Client: The site I am asking about has a phenylalanine on a loop, with helices nearby. The target is a STAS domain-containing protein from Lebetimonas, possibly just one domain of it.

Its sequence is: MEVKVHNNTITIKGNITTIADAEQIINILHSINDKDIIIIKILESFALPSSIIGELLKLHDMGKKIVLEVRDPVLYELIDDLNLTKTFSVKRI

The starting nanobody is: QVQLVESGGGLVQAGGSLRLSCAASGFTYPILAMAWYRQAPGKEREWVAAILIISGATKYADSVKGRFTISRDNAKNTVYLQMNSLKPEDTAVYYCYVNAYFGYWGQGTQVTVSA

A model of the two together, with the target as the first chain:
Amino acid sequence: MEVKVHNNTITIKGNITTIADAEQIINILHSINDKDIIIIKILESFALPSSIIGELLKLHDMGKKIVLEVRDPVLYELIDDLNLTKTFSVKRI
Amino acid sequence: QVQLVESGGGLVQAGGSLRLSCAASGFTYPILAMAWYRQAPGKEREWVAAILIISGATKYADSVKGRFTISRDNAKNTVYLQMNSLKPEDTAVYYCYVNAYFGYWGQGTQVTVSA
Repeated sequence: MEVKVHNNTITIKGNITTIADAEQIINILHSINDKDIIIIKILESFALPSSIIGELLKLHDMGKKIVLEVRDPVLYELIDDLNLTKTFSVKRI
Repeated sequence: QVQLVESGGGLVQAGGSLRLSCAASGFTYPILAMAWYRQAPGKEREWVAAILIISGATKYADSVKGRFTISRDNAKNTVYLQMNSLKPEDTAVYYCYVNAYFGYWGQGTQVTVSA
């Protein structure tokens, strides 16, 4: 997994599959929590651990706008199964 | 303690079939999806098939569509991969994967398809 951060945008390349991967993303989310809009681009991963989903929900409940840009159709369906596509303003890319 | 135990791998001739099993136990958080990945020698691990737990929807990589079927037994918390019309290029270590609180991997089971 490779992660790049630019302003309010987190770009994730590779799969989000390990405890270390999830902790890295959560730490990055904490480092940019001064932004009102957080954009997360997931370019390859079909997986999104519920630890990250929980952190995004916490940020959303604090008034942040979450935009989740998803390439993998399996990941889109996972988020839709959870009824979170509206909550995370999901865009297919 | 989370455990994923794969079984059902082996040696099979091209055109043959195998059925892989993955038994999941010890999860305290909901499982969101279960999947199979595979890794051939010298290649990156690639996704093969997934089943979404809430809807029951199944998804397949293009290379296996129509030949492989993923299914699960909710009572046993077990996922299966039925592999039909096997080709030598299906030779790989097959890994069970569970998307829950974190991502969890099994140890893998070898599938070898001879010409």

Consultant: That phenylalanine is the target's F46, numbering sequentially along each chain rather than by an antibody scheme. The structures and binding effects here are a model's predictions, plausible estimates rather than measurements.

Client: What happens with A35N in the binder's CDR1 and A100P in CDR3?

Consultant: The pair ranks far worse than the start. A35 has no stable contact, while A100 makes a backbone-to-backbone hydrogen bond with target S50. The variant has no reliable placement. Proline lacks an amide hydrogen and restricts the backbone, so it may disrupt that pairing, though A35N could contribute.

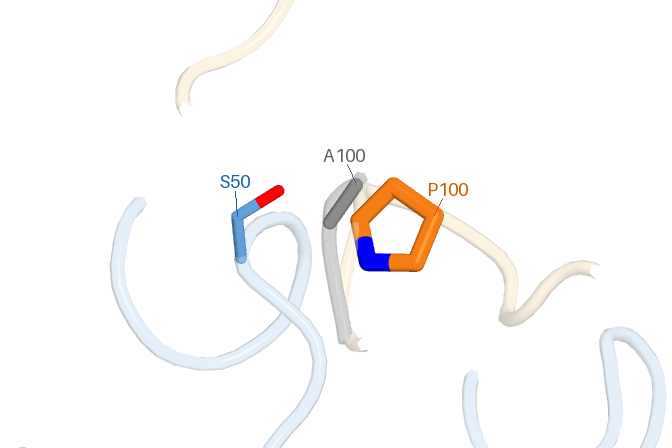
A100P beside target S50, with the old side chain gray, the new one orange and target residues blue. These views use one predicted model apiece and draw its polar contacts as dashes; some don't hold up in repeat predictions, and the text doesn't count them.

Client: And A100P with F102L, both in CDR3?

Consultant: This also comes out far behind the parent sequence, meaning the best design so far. Binder F102 normally rests against I19 and A22 on a target helix. Shrinking it while constraining position 100 may disturb both packing and backbone bonding, but the variant's position is too uncertain to tell.

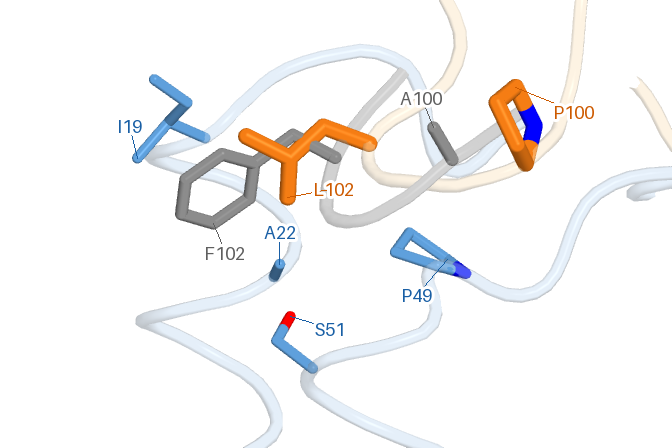
F102L and A100P with target I19, A22, P49 and S51.

Client: What does N99R do on its own?

Consultant: It is expected to reduce affinity. N99, in CDR3, hydrogen-bonds to the backbone of target L48 and touches L78. With arginine, no convincing complex emerges. I infer that a short, neutral amide fits this spot better than a long, charged side chain.

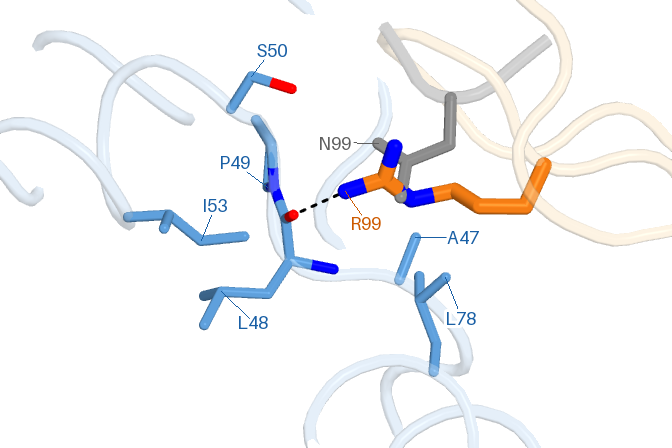
N99R among target A47, L48, P49, S50, I53 and L78.

Client: How about F102P with G103N, further along that loop?

Consultant: Together they are predicted to be strongly deleterious. The ring that meets target I19 and A22 is gone, as is the glycine that grazes target T17 and P49, and the binder finds no dependable position. Lost packing or a changed loop shape could be responsible.

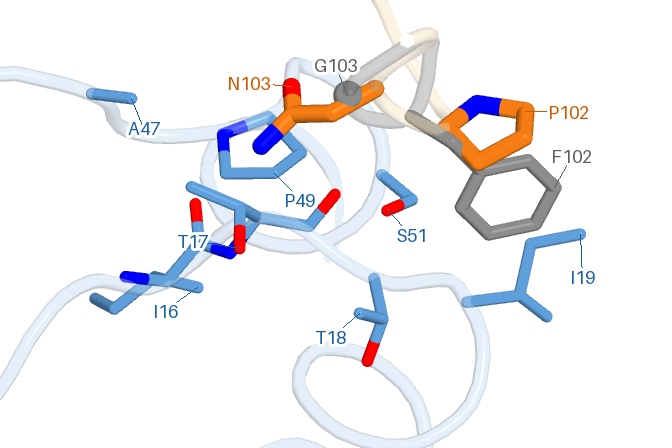
F102P and G103N, overlaid on the parent's pose, near target T17, I19, P49 and S51.

Client: What about G103R alone?

Consultant: It ranks far worse. Glycine only brushes target T17 and P49, and the arginine variant cannot be placed with confidence. A long, charged side chain seems poorly suited to this uncharged stretch of the target.

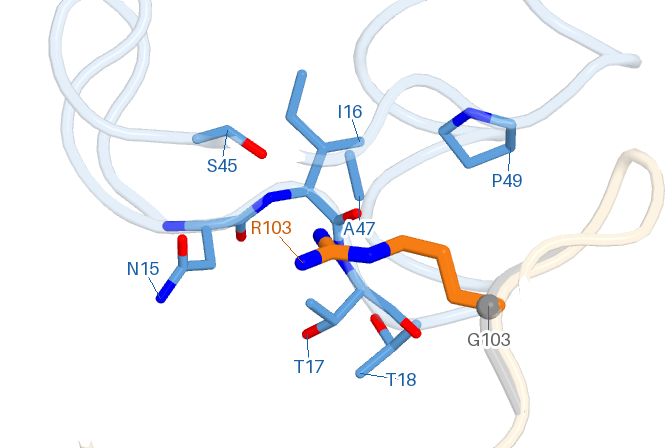
G103R, overlaid on the parent's pose, near target I16, T17, T18 and P49.

Client: And Y29F in CDR1 with G103P?

Consultant: That step comes out ahead in the prediction, and both replacements enter the parent sequence. Position 29 has no lasting contact before or after. P103, however, sits against target I16, T17, T18 and P49, where glycine hardly made contact. Its compact ring plausibly fills space and stiffens CDR3, although its effect is not separated from that of Y29F.

Elsewhere, binder W47 moves from target V74 to F46, and binder A50 also reaches F46. Binder L52 trades target D81 for V74, and binder S55 loses its backbone hydrogen bond to D81 while keeping the side-chain one.

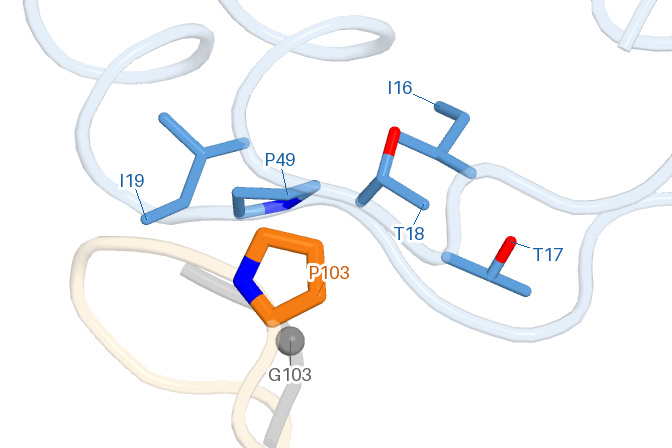
G103P with target I16, T17, T18, I19 and P49.

Client: From that parent, what does L52M in CDR2 do?

Consultant: It ranks worse. Leucine lies against V74, E77 and L78 on a target helix, whereas methionine exchanges V74 for D81, and the binder shifts. Framework Y37 gains a hydrogen bond to target D72 and contact with V74, but binder A35 and W47 leave target F46, and binder L32 leaves target L82. The new contacts apparently do not repay that lost hydrophobic packing.

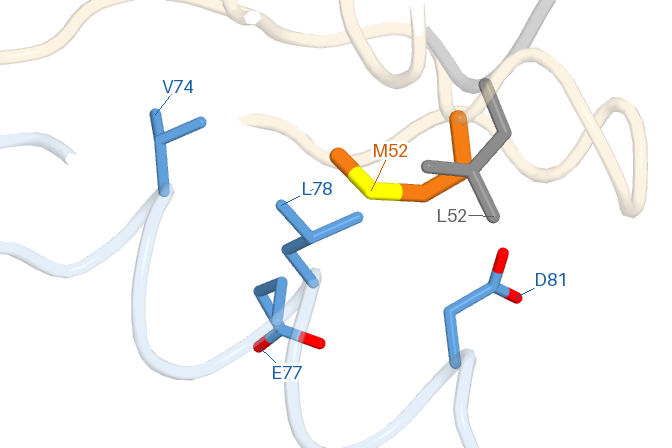
L52M, with the old binder overlaid on the new pose, beside target V74, E77, L78 and D81.

Client: What about an aromatic ring there, L52F?

Consultant: It comes out far behind. Phenylalanine keeps leucine's partners and adds target D81. Yet binder W47 moves off target F46 toward P73 and V74, binder A50 also loses F46, and binder I54 loses D81. The larger ring may gain its own contact at its neighbours' expense.

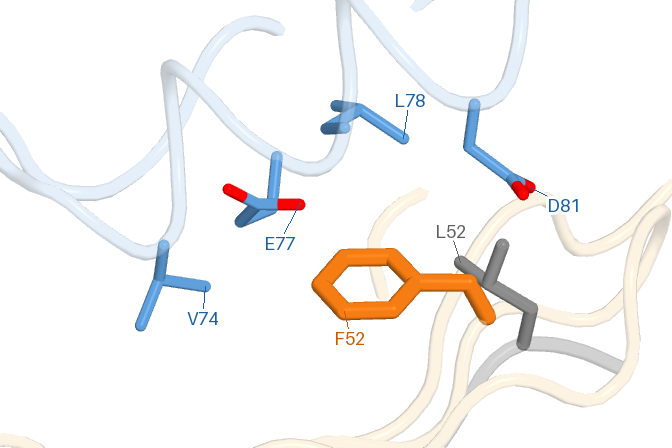
L52F, with the old binder overlaid on the new pose, beside target V74, E77, L78 and D81.

Client: And the polar replacement L52Q?

Consultant: It is predicted to be deleterious. Glutamine still touches target V74 and L78 and adds a hydrogen bond to the V74 backbone, but no longer packs against E77. That bond may not cover the cost of taking a polar amide out of water.

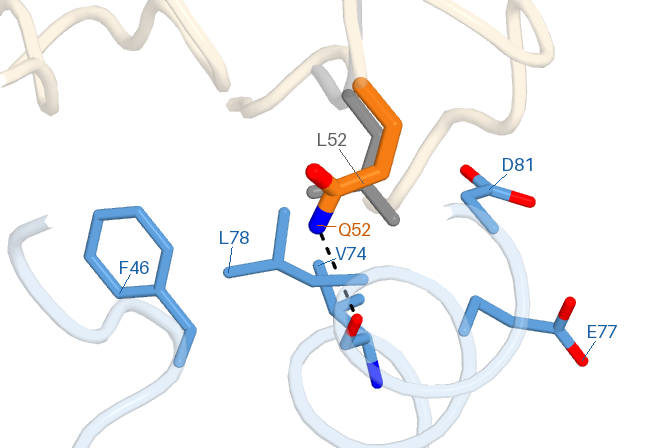
L52Q with target F46, V74, E77, L78 and D81.

Client: How does L52R with P103T fare?

Consultant: It is expected to reduce affinity greatly. This removes both the leucine against target V74, E77 and L78 and the proline against target I16, T17, T18 and P49, leaving no credible binding arrangement. Arginine might seem to suit the acidic helix, but any such attraction does not rescue this pair.

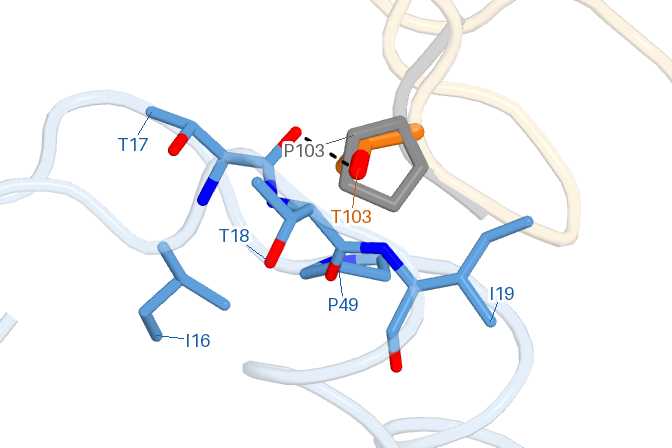
P103T with target I16, T17, T18, I19 and P49.

Client: What about S55Y in CDR2 with Y97F in CDR3?

Consultant: The pair ranks worse. Serine's hydrogen bond to target D81 gives way to simple packing by tyrosine. At 97, phenylalanine still touches target F46 but lacks the hydroxyl to bond with the backbone of target I16. Either lost bond could account for the decline.

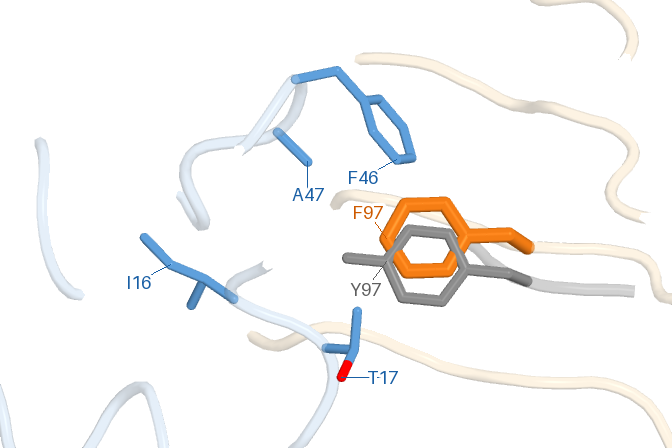
Y97F with target I16, T17, F46 and A47.

Client: And Y97I by itself?

Consultant: That falls far behind in the prediction. Isoleucine makes no stable contact, so both the bond to target I16 and the packing against F46 disappear. Binder L32 also loses target L82. This single replacement suggests that the position needs tyrosine's reach and perhaps its polar tip.

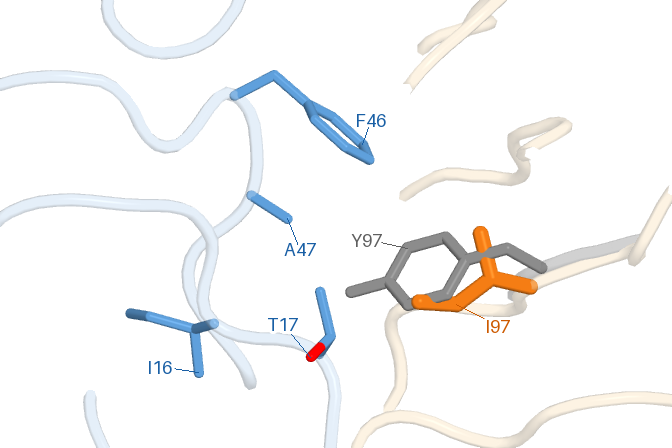
Y97I with target I16, T17, F46 and A47.

Client: What if two binder alanines become valines, A35V and A100V?

Consultant: The result ranks far worse. In the parent sequence, A35 now touches target F46 and A100 pairs with the backbone of target S50. The variant has no trustworthy placement. Branching close to the backbone could crowd either spot, and this step cannot say which.

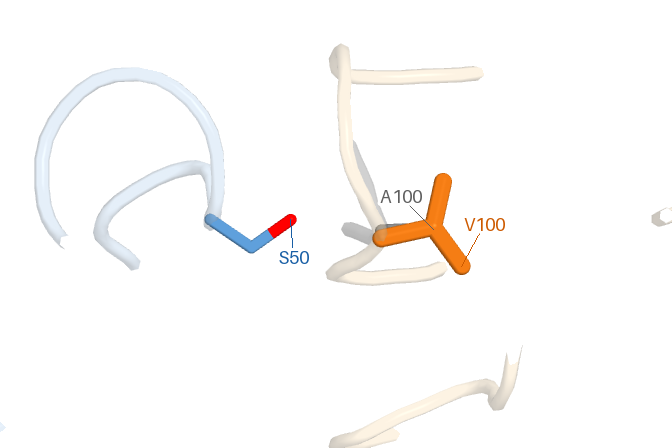
A100V beside target S50.

Client: How about L32F in CDR1 with F102L?

Consultant: They are predicted to be strongly deleterious. Binder L32 nestles against target L78 and L82, and binder F102 against target I19, A22 and S51. With the side chains swapped, the complex is poorly defined. Crowding at 32 and underfilling at 102 are both possible.

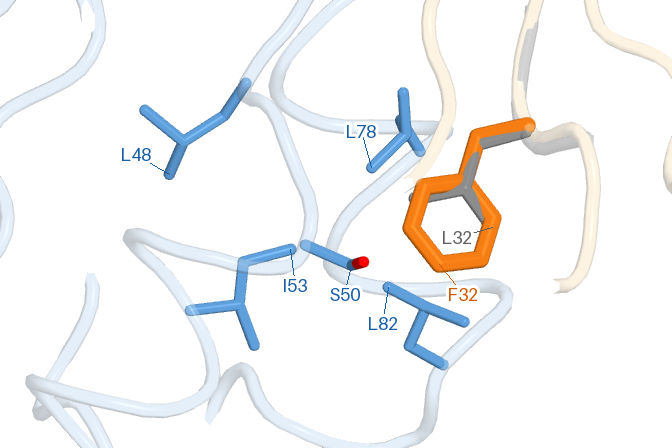
L32F among target L48, S50, I53, L78 and L82.

Client: What does S55D do?

Consultant: It is expected to reduce affinity sharply. Serine donates a hydrogen bond to target D81, whereas aspartate puts a negative charge beside that carboxylate. Exchanging a bond for repulsion is the likely explanation.

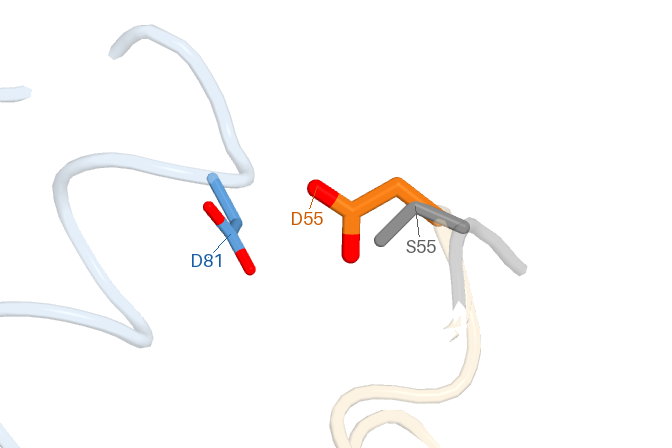
S55D, with the old binder overlaid on the new pose, beside target D81.

Client: And L52F combined with Y97V?

Consultant: That comes out far behind, with no reliable placement. L52F is already unfavourable alone at the target helix bearing V74 and L78. Valine at 97 probably adds to the problem, since its side chain cannot make tyrosine's bond to target I16.

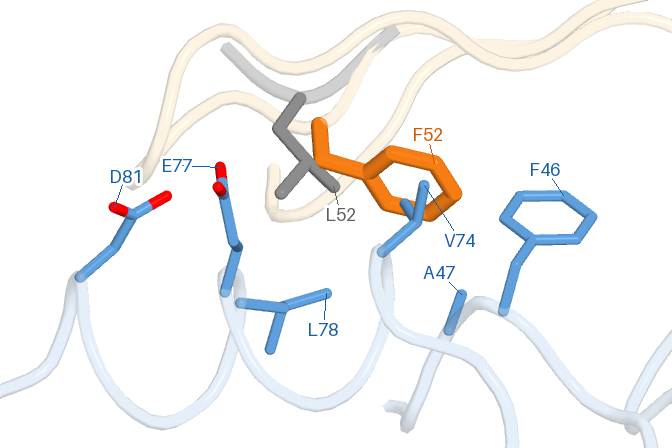
L52F, overlaid on the parent's pose, near target F46, V74, E77, L78 and D81.

Client: What about A50Y, in the binder's CDR2?

Consultant: It is predicted to be beneficial and joins the parent sequence. Alanine simply touches target F46. Tyrosine keeps that contact, hydrogen-bonds to the F46 backbone and extends to target V74. Binder A35 and Y97 give up their contacts with F46, while binder L32 gains target S50. The gain belongs to this one replacement, probably because the ring covers hydrophobic surface while its hydroxyl finds a partner.

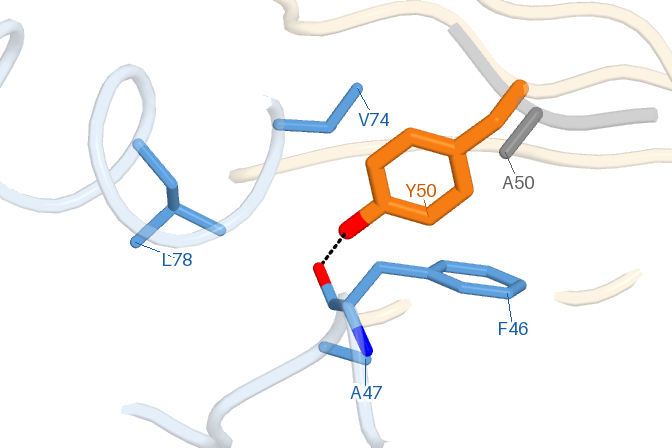
A50Y with target F46, A47, V74 and L78.

Client: From there, how do I54V in CDR2 and F102H in CDR3 fare?

Consultant: They rank worse. Valine preserves isoleucine's contact with target D81, but histidine keeps only target I19, losing A22 and S51. The contacts point toward the smaller, more polar ring at 102, though I54V cannot be cleared.

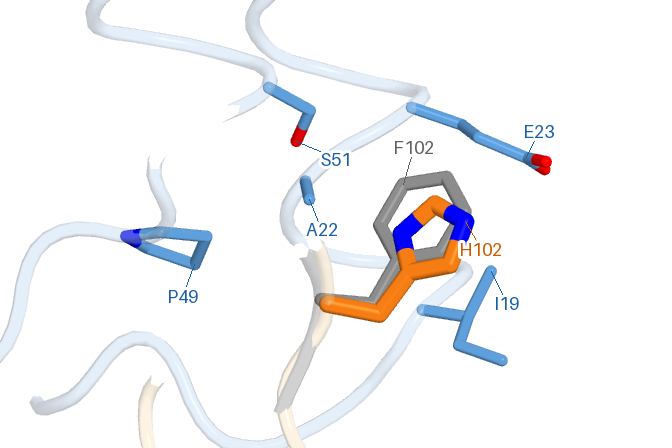
F102H with target I19, A22, E23, P49 and S51.

Client: And Y50D with A100D?

Consultant: The pair ranks far worse, and the binder's position becomes uncertain. Aspartate at 50 removes the ring lying against target F46 and V74, while aspartate at 100 adds charge where the loop pairs with target S50. Burying either carboxylate would probably be costly.

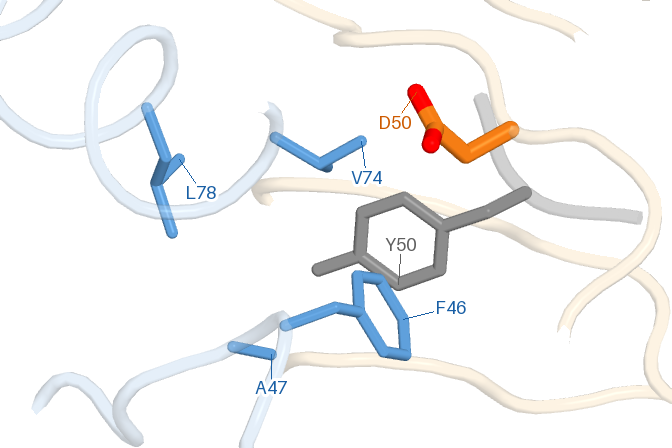
Y50D with target F46, A47, V74 and L78.

Client: Which design is best overall?

Consultant: The one carrying Y29F, A50Y and G103P. It ranks far better than the start, and its predicted interface is moderately confident.

Its sequence is: QVQLVESGGGLVQAGGSLRLSCAASGFTFPILAMAWYRQAPGKEREWVAYILIISGATKYADSVKGRFTISRDNAKNTVYLQMNSLKPEDTAVYYCYVNAYFPYWGQGTQVTVSA

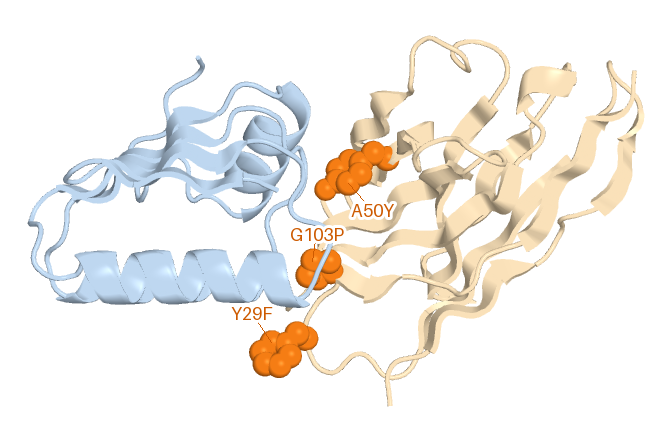
The whole final complex, with the target pale blue, the binder pale orange and side chains that differ from the start as orange spheres.

Client: So what does this target want from a binder?

Consultant: The predictions favor closely fitted hydrophobic side chains, combined with hydrogen bonds to the target's backbone. In the binder, that means tyrosine at 50 to cover target F46 and V74, tyrosine at 97 to reach the backbone of target I16, and a short amide at 99 for that of target L48. Binder A100 and Y101 pair through their backbones with target S50 and S51. Beside them, phenylalanine at 102 suits target I19 and A22, and proline at 103 suits target T17, T18 and P49.

Along the target helix from V74 to L82, the predictions favor leucine at binder position 52, probably leucine at 32, and a small hydrogen-bond donor at 55 facing target D81.

They disfavor an acid at binder position 55, arginine at 99 or 103, a short aliphatic side chain at 97, and longer, bulkier or more polar replacements at 52. Changing binder A100 or F102 also looks risky, though that evidence comes only from paired replacements.